# Fitting a minibinder to a DUF433 domain

A binder at this site must cover a greasy helical surface without mishandling the charges around it. The target, a bacterial DUF433 domain-containing protein, presents Val31, Phe34, Phe59 and Met66 alongside the acidic Glu40 and Glu69 and the basic Arg56 and Arg67.

Target sequence: MDWKKYIHSDPEILMGKPVVKGTRLAVDFLVGLFAAGWTEQQVLDNYPSLTTESLRAVFAYVAECMRDESLFVVPA

Starting binder, 84 residues: SKEKEAKIQKIKEAAANFAEGGMTAEAMEKAIKAIEKAVGDDDPELVAIIAAYKEKLKKVEDDEGQAIYLFFMMVFDLRQVLRQ

The two are predicted to dock like this:
């Protein structure tokens, strides 16, 4: 999947943290919701700007960070 | 060690293949089997991590987002142990 269609960094948005395009929802924040036990449906219900595709892009971005040994900040 | 780094590379490949396979349940099953093969059974800590995450995956099997999250957390935990 091409996560670059859904995820980008803009220095003007959250200090350049990766976010879902068109939102201020950071990748690390969204992963943190799953860490807190949120289901996919809970995330979609609470953040209407998100879609199943954009959430898959969040995880595709995480996978890319792991492959490239890029630093990915996961909320504690 | 070279053995630990080889395991890390195999685990990274499995995670990459999962993502390229569309993050489906089928792709996840294949990735977990590849990770089990790469880890082997000679390190009880790694074996225990895999077993714990497989139990967690059973509890969320009908929620794709939680399953995908747990899969990547398993990958993270395995890499953390191997890099010590």
């Amino acid at each position: 999947m091409d996560w670059k269609k859904y995820i980008h960094s803009d220095p003007e948005i959250l200090m350049g943290k990766p976010v879902v395009k068109g939102t201020r929802l950071a990748v690390d924040f969204l992963v943190g919701l799953f860490a807190a036990g949120w289901t996919e449906q809970q995330v979609l219900d609470n953040y209407p700007s998100l879609t199943t595709e954009s959430l898959r892009a969040v995880f595709a971005y995480v996978a890319e960070c792991m492959r490239d040994e890029s630093l990915f900040v996961v909320p504690a | 060690s070279k053995e630990k780094e080889a395991k890390i590379q195999k685990i990274k490949e499995a995670a990459a293949n999962f993502a390229e396979g569309g993050m489906t349940a089928e792709a996840m099953e294949k990735a977990i089997k590849a990770i089990e093969k790469a880890v082997g059974d000679d390190d009880p800590e790694l074996v225990a991590i895999i077993a714990a995450y497989k139990e967690k995956l059973k509890k969320v099997e009908d929620d794709e987002g939680q399953a995908i999250y747990l899969f990547f957390m398993m990958v993270f935990d395995l890499r953390q142990v191997l890099r010590q």

All structures and outcomes here come from prediction, not measurement. Each step edits the binder and is compared with the working design, the best version so far.

## 1. Positions 64 and 83

With lysine in place of Glu64 and histidine in place of Arg83, the design scores far below the start. The original residues form salt bridges with the target's Arg56 and Glu69, respectively. Reversing one charge and largely removing the other probably sacrifices both, and the model finds no convincing pose.

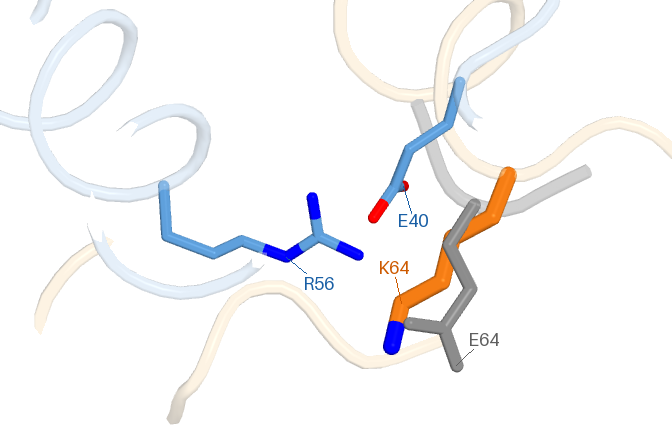
Lysine in place of Glu64 near Glu40 and Arg56, with the old side chain gray, the new one orange and target residues blue. These views use one predicted model apiece and draw its polar contacts as dashes; the text goes by what most predictions agree on, which may be fewer bonds.

## 2. Positions 68 and 72

Glutamate in place of Ile68 and tryptophan in place of Phe72 come out far behind in the prediction. Both original side chains lie against the target's Phe59 in an arrangement that now becomes uncertain. A buried charge or an oversized ring could be responsible.

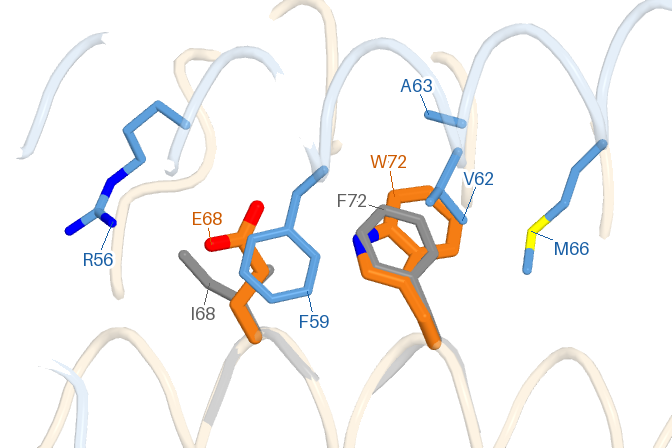
Glutamate at 68 and tryptophan at 72, overlaid on the earlier pose near the target's Arg56, Phe59 and Met66.

## 3. Position 75

Predicted affinity is much lower with lysine in place of Val75. Valine rests on the target's Met66, whereas the variant has no reliable placement. A long, charged side chain probably suits this nonpolar contact poorly.

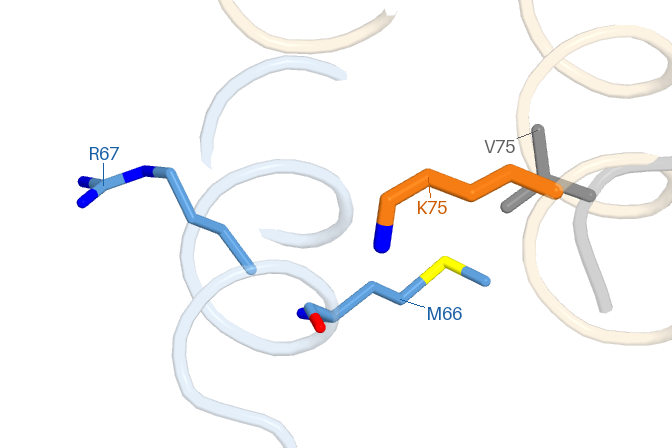
Lysine in place of Val75 near the target's Met66 and Arg67.

## 4. Position 83

Tyrosine in place of Arg83 is expected to hurt. A hydrogen bond replaces the salt bridge to the target's Glu69, suggesting that a neutral donor cannot fully substitute for positive charge. The start remains the working design.

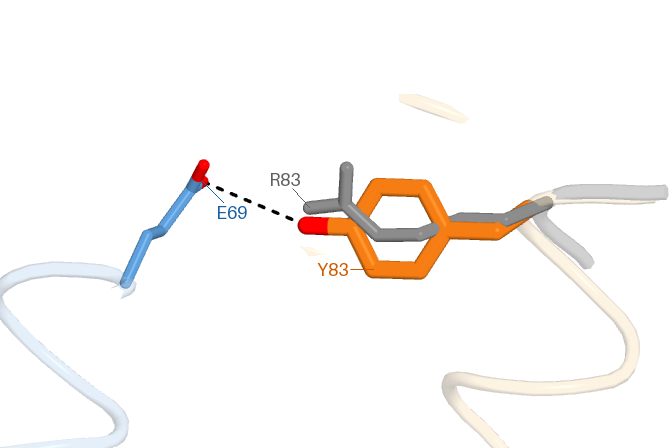
Tyrosine in place of Arg83 beside the target's Glu69.

## 5. Positions 69 and 76

Asparagine in place of Tyr69 with tryptophan in place of Phe76 scores far below the working design, and docking is uncertain. Tyr69 fills a patch formed by the target's Val31, Phe34, Ala35 and Phe59, while Phe76 only grazes the target's Met66. Losing the tyrosine ring is the likelier cause, though neither edit is isolated.

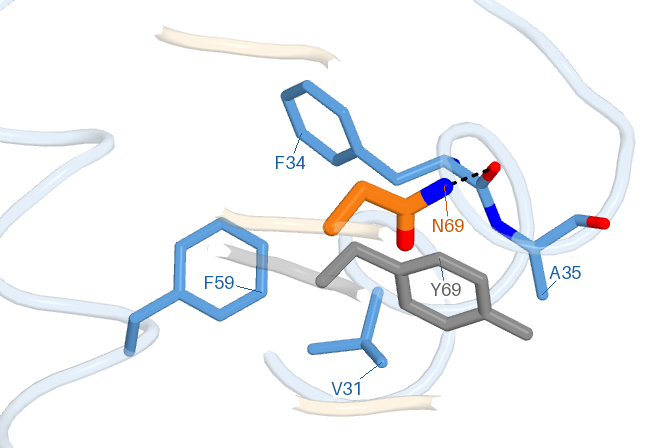
Asparagine in place of Tyr69 among the target's Val31, Phe34, Ala35 and Phe59.

## 6. Positions 69 and 76

With histidine in place of Tyr69 and alanine in place of Phe76, the binder is predicted to bind much more weakly. Again no dependable pose emerges. Histidine may be too small and polar for the patch, but removing the ring at 76 could also matter.

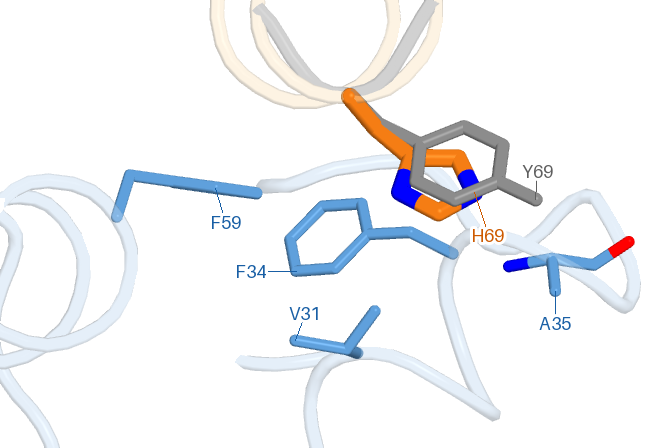
Histidine in place of Tyr69, overlaid on the earlier pose near the target's Val31, Phe34 and Phe59.

## 7. Position 16

Valine in place of Ala16 comes out behind in the prediction. Alanine, in the binder's first helix, just brushes the target's Arg67. A branched side chain might crowd that spot, but the variant's pose is too uncertain to tell.

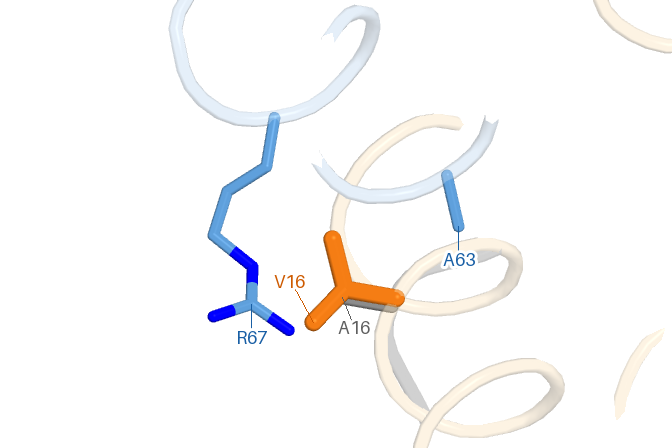
Valine in place of Ala16, overlaid on the earlier pose near the target's Ala63 and Arg67.

## 8. Position 65

Leucine in place of Gly65 is expected to help. Glycine, early in the fourth helix, offers only a backbone hydrogen bond to the target's Glu40. Leucine lies against the target's Phe34, Glu40, Leu55 and Arg56, apparently filling vacant space.

The binder's Gly22 also gains a backbone hydrogen bond to that arginine as Ile68 loses contact with it. The edit enters the working design.

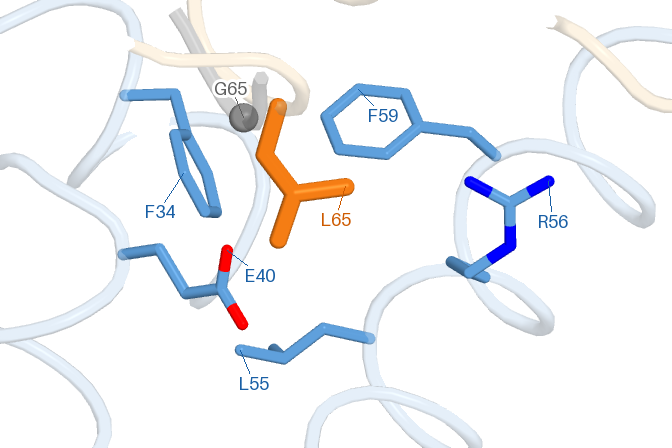
Leucine in place of Gly65 among the target's Phe34, Glu40, Leu55 and Arg56.

## 9. Position 63

With asparagine in place of Asp63, predicted affinity is far lower and the pose is unresolved. The aspartate touches the target's Thr39 and sits near the like-charged Glu40, so these contacts do not explain the loss. Its charge may stabilize the start of the binder's fourth helix, a common role for aspartate.

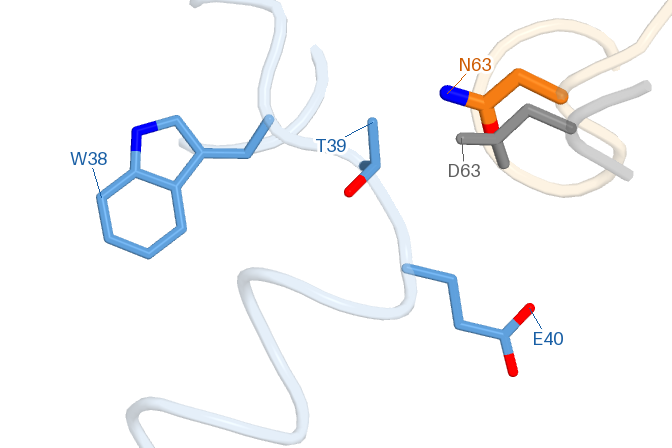
Asparagine in place of Asp63 near the target's Trp38, Thr39 and Glu40.

## 10. Positions 25 and 65

Proline in place of Ala25 and methionine in place of Leu65 score above the working design. Methionine keeps leucine's partners and also reaches the target's Phe59, while the backbone of the binder's Met23 gains a hydrogen bond to the target's Arg56.

Methionine's flexible reach is a plausible reason, though proline, without any lasting target contact, might help shape the second helix. Both edits are kept.

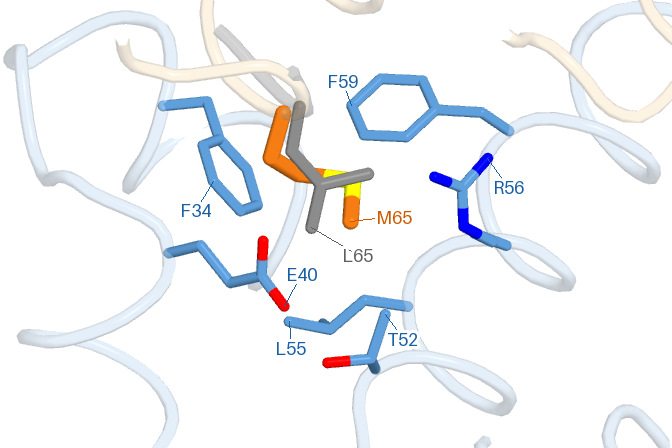
Methionine in place of Leu65 near the target's Phe34, Leu55, Arg56 and Phe59.

## 11. Positions 2 and 75

With proline in place of Lys2 and alanine in place of Val75, the design is predicted to bind more tightly. Position 2 makes no sustained target contact. Val75 by now only skims the target's Met66, yet the smaller alanine nestles against it.

The binder's Lys12 also reaches that methionine as Phe72 leaves it, and the binder's Met73 and Phe76 meet the target's Val74 and Val62, respectively. Less bulk may allow closer seating, although proline could contribute. Both edits carry forward.

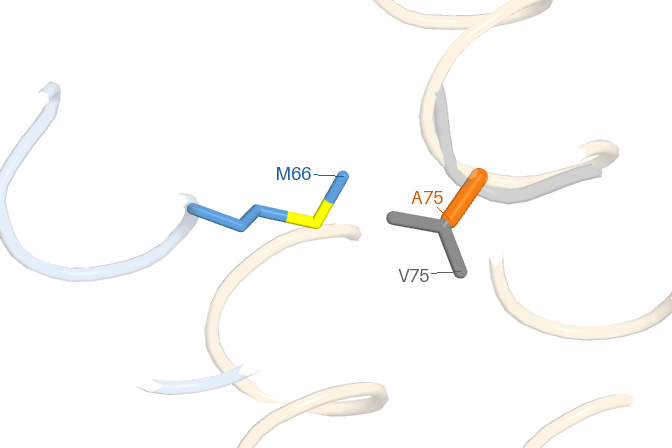
Alanine in place of Val75 beside the target's Met66.

## 12. Positions 24 and 65

Alanine in place of Thr24 with serine in place of Met65 scores below the working design. Serine forms a hydrogen bond to the target's Glu40 but cannot reach Leu55 or Phe59, and position 24 loses its faint contact with the target's Arg56. The new bond probably fails to repay the lost nonpolar packing, so neither edit stays.

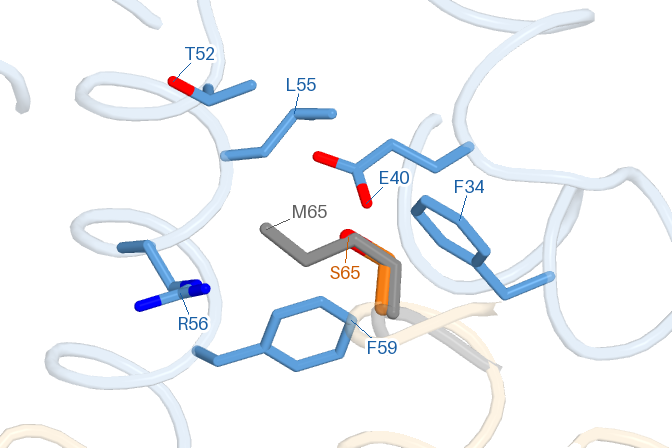
Serine in place of Met65 near the target's Phe34, Glu40, Leu55 and Phe59.

## 13. Position 53

Glutamine in place of Tyr53 leaves predicted affinity essentially unchanged. Neither side chain, on the third helix, engages the target consistently. The working design keeps tyrosine.

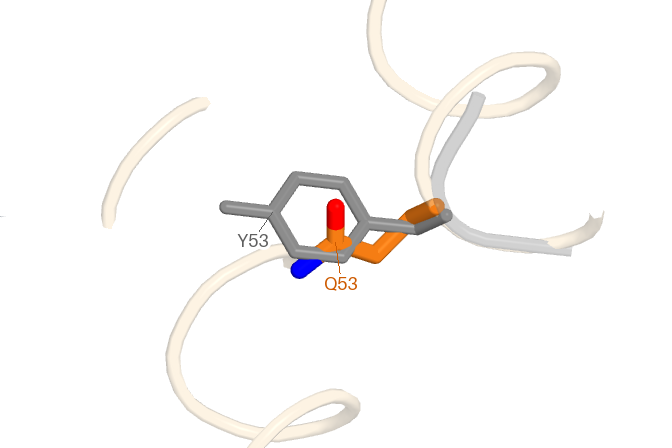
Glutamine in place of Tyr53, with no target residue near enough to draw.

## 14. Position 23

Phenylalanine in place of Met23 comes out ahead in the prediction. This loop residue keeps its contacts with the target's Arg56 and Phe59 and adds Ala60. The broad ring may cover the surface well enough to offset two losses: the binder's Gly22 no longer hydrogen-bonds to Arg56, and its Lys12 leaves the target's Arg67. The edit is adopted.

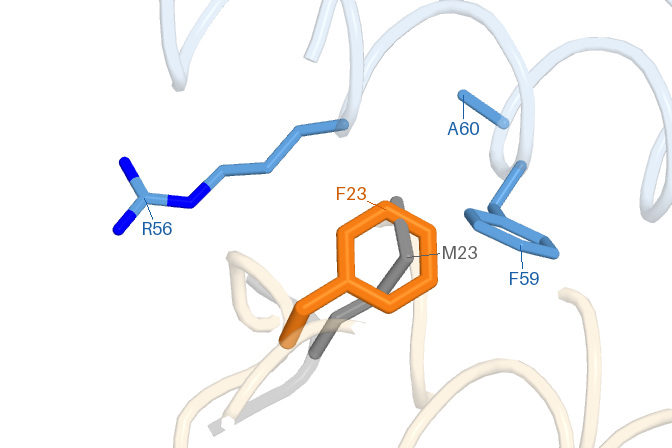
Phenylalanine in place of Met23 near the target's Arg56, Phe59 and Ala60.

## 15. Positions 66 and 76

Phenylalanine in place of Gln66 and tyrosine in place of Phe76 are expected to hurt badly. Glutamine hydrogen-bonds to the backbone of the target's Phe34 and Trp38, which phenylalanine's ring cannot do. At 76, packing against the target's Val62 and Met66 dwindles to a light touch on the latter. The binder's Arg79 also loses its salt bridge to the target's Glu69. Either edit could drive the decline.

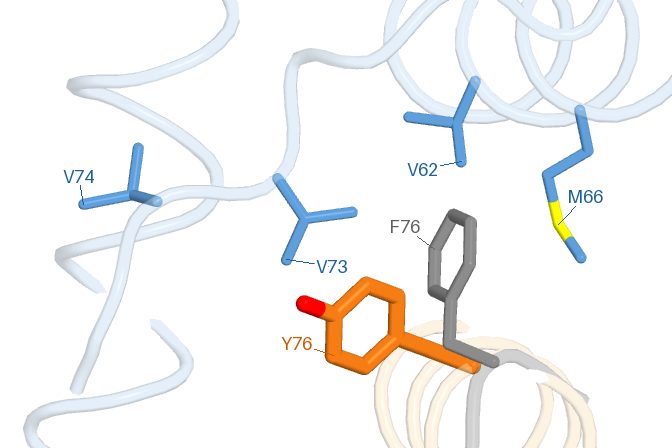
Tyrosine in place of Phe76 near the target's Val62, Met66 and Val74.

## 16. Positions 23 and 69

Predicted affinity is far lower with tyrosine in place of Phe23 and tryptophan in place of Tyr69. Both original rings contact the target's Phe59, and the variant yields no trustworthy pose. Tryptophan may overfill its patch, or the added hydroxyl at 23 may fit poorly.

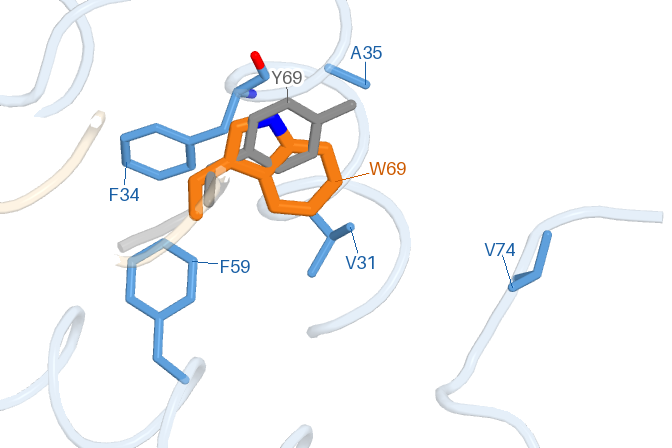
Tryptophan in place of Tyr69 near the target's Val31, Phe34, Ala35 and Phe59.

## 17. Position 69

Phenylalanine in place of Tyr69 scores about level with the working design. It retains the contacts with the target's Val31, Phe34, Ala35 and Phe59, suggesting that the six-membered ring matters and the hydroxyl is dispensable. Tyrosine stays.

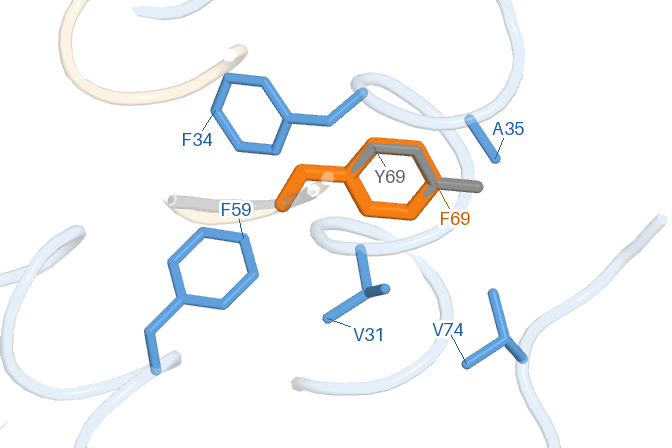
Phenylalanine in place of Tyr69 among the target's Val31, Phe34, Ala35 and Phe59.

## What this target wants

The best design comes from step 14 and carries Pro2, Phe23, Pro25, Met65 and Ala75. It scores far above the start, with a confidently predicted interface.

Final sequence: SPEKEAKIQKIKEAAANFAEGGFTPEAMEKAIKAIEKAVGDDDPELVAIIAAYKEKLKKVEDDEMQAIYLFFMMAFDLRQVLRQ

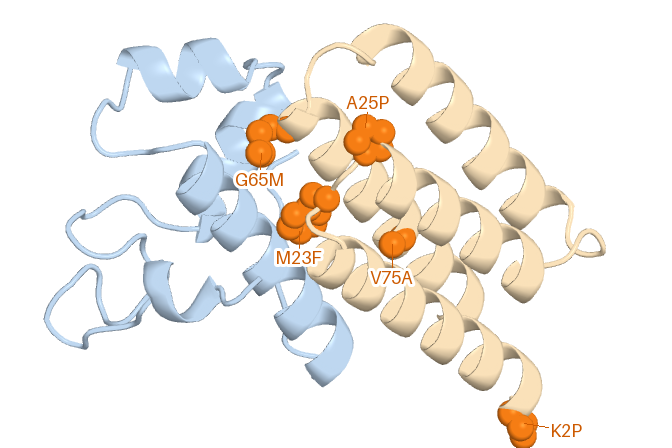
The final complex, with the target pale blue, the binder pale orange and side chains that differ from the start as orange spheres.

The predictions favor a nonpolar core around the target's Phe34, Phe59 and Met66, built mainly from the binder's fourth helix. That means methionine or leucine at binder position 65, tyrosine or phenylalanine at 69, and phenylalanine at loop position 23. Ile68, Phe72 and Phe76 complete the core, with small alanines at 16 and 75.

At the rim, the favored binder keeps Asp63, Glu64 opposite the target's Arg56, and Gln66 bonding to the target's backbone. Its Lys12, Arg79 and Arg83 all pair with the target's Glu69.

The single edits argue against lysine at 75, valine at 16 and removing the charge at 63 or 83. The paired edits suggest, less firmly, avoiding polar replacements or tryptophan in the core and preserving the rim's hydrogen bonds and salt bridges.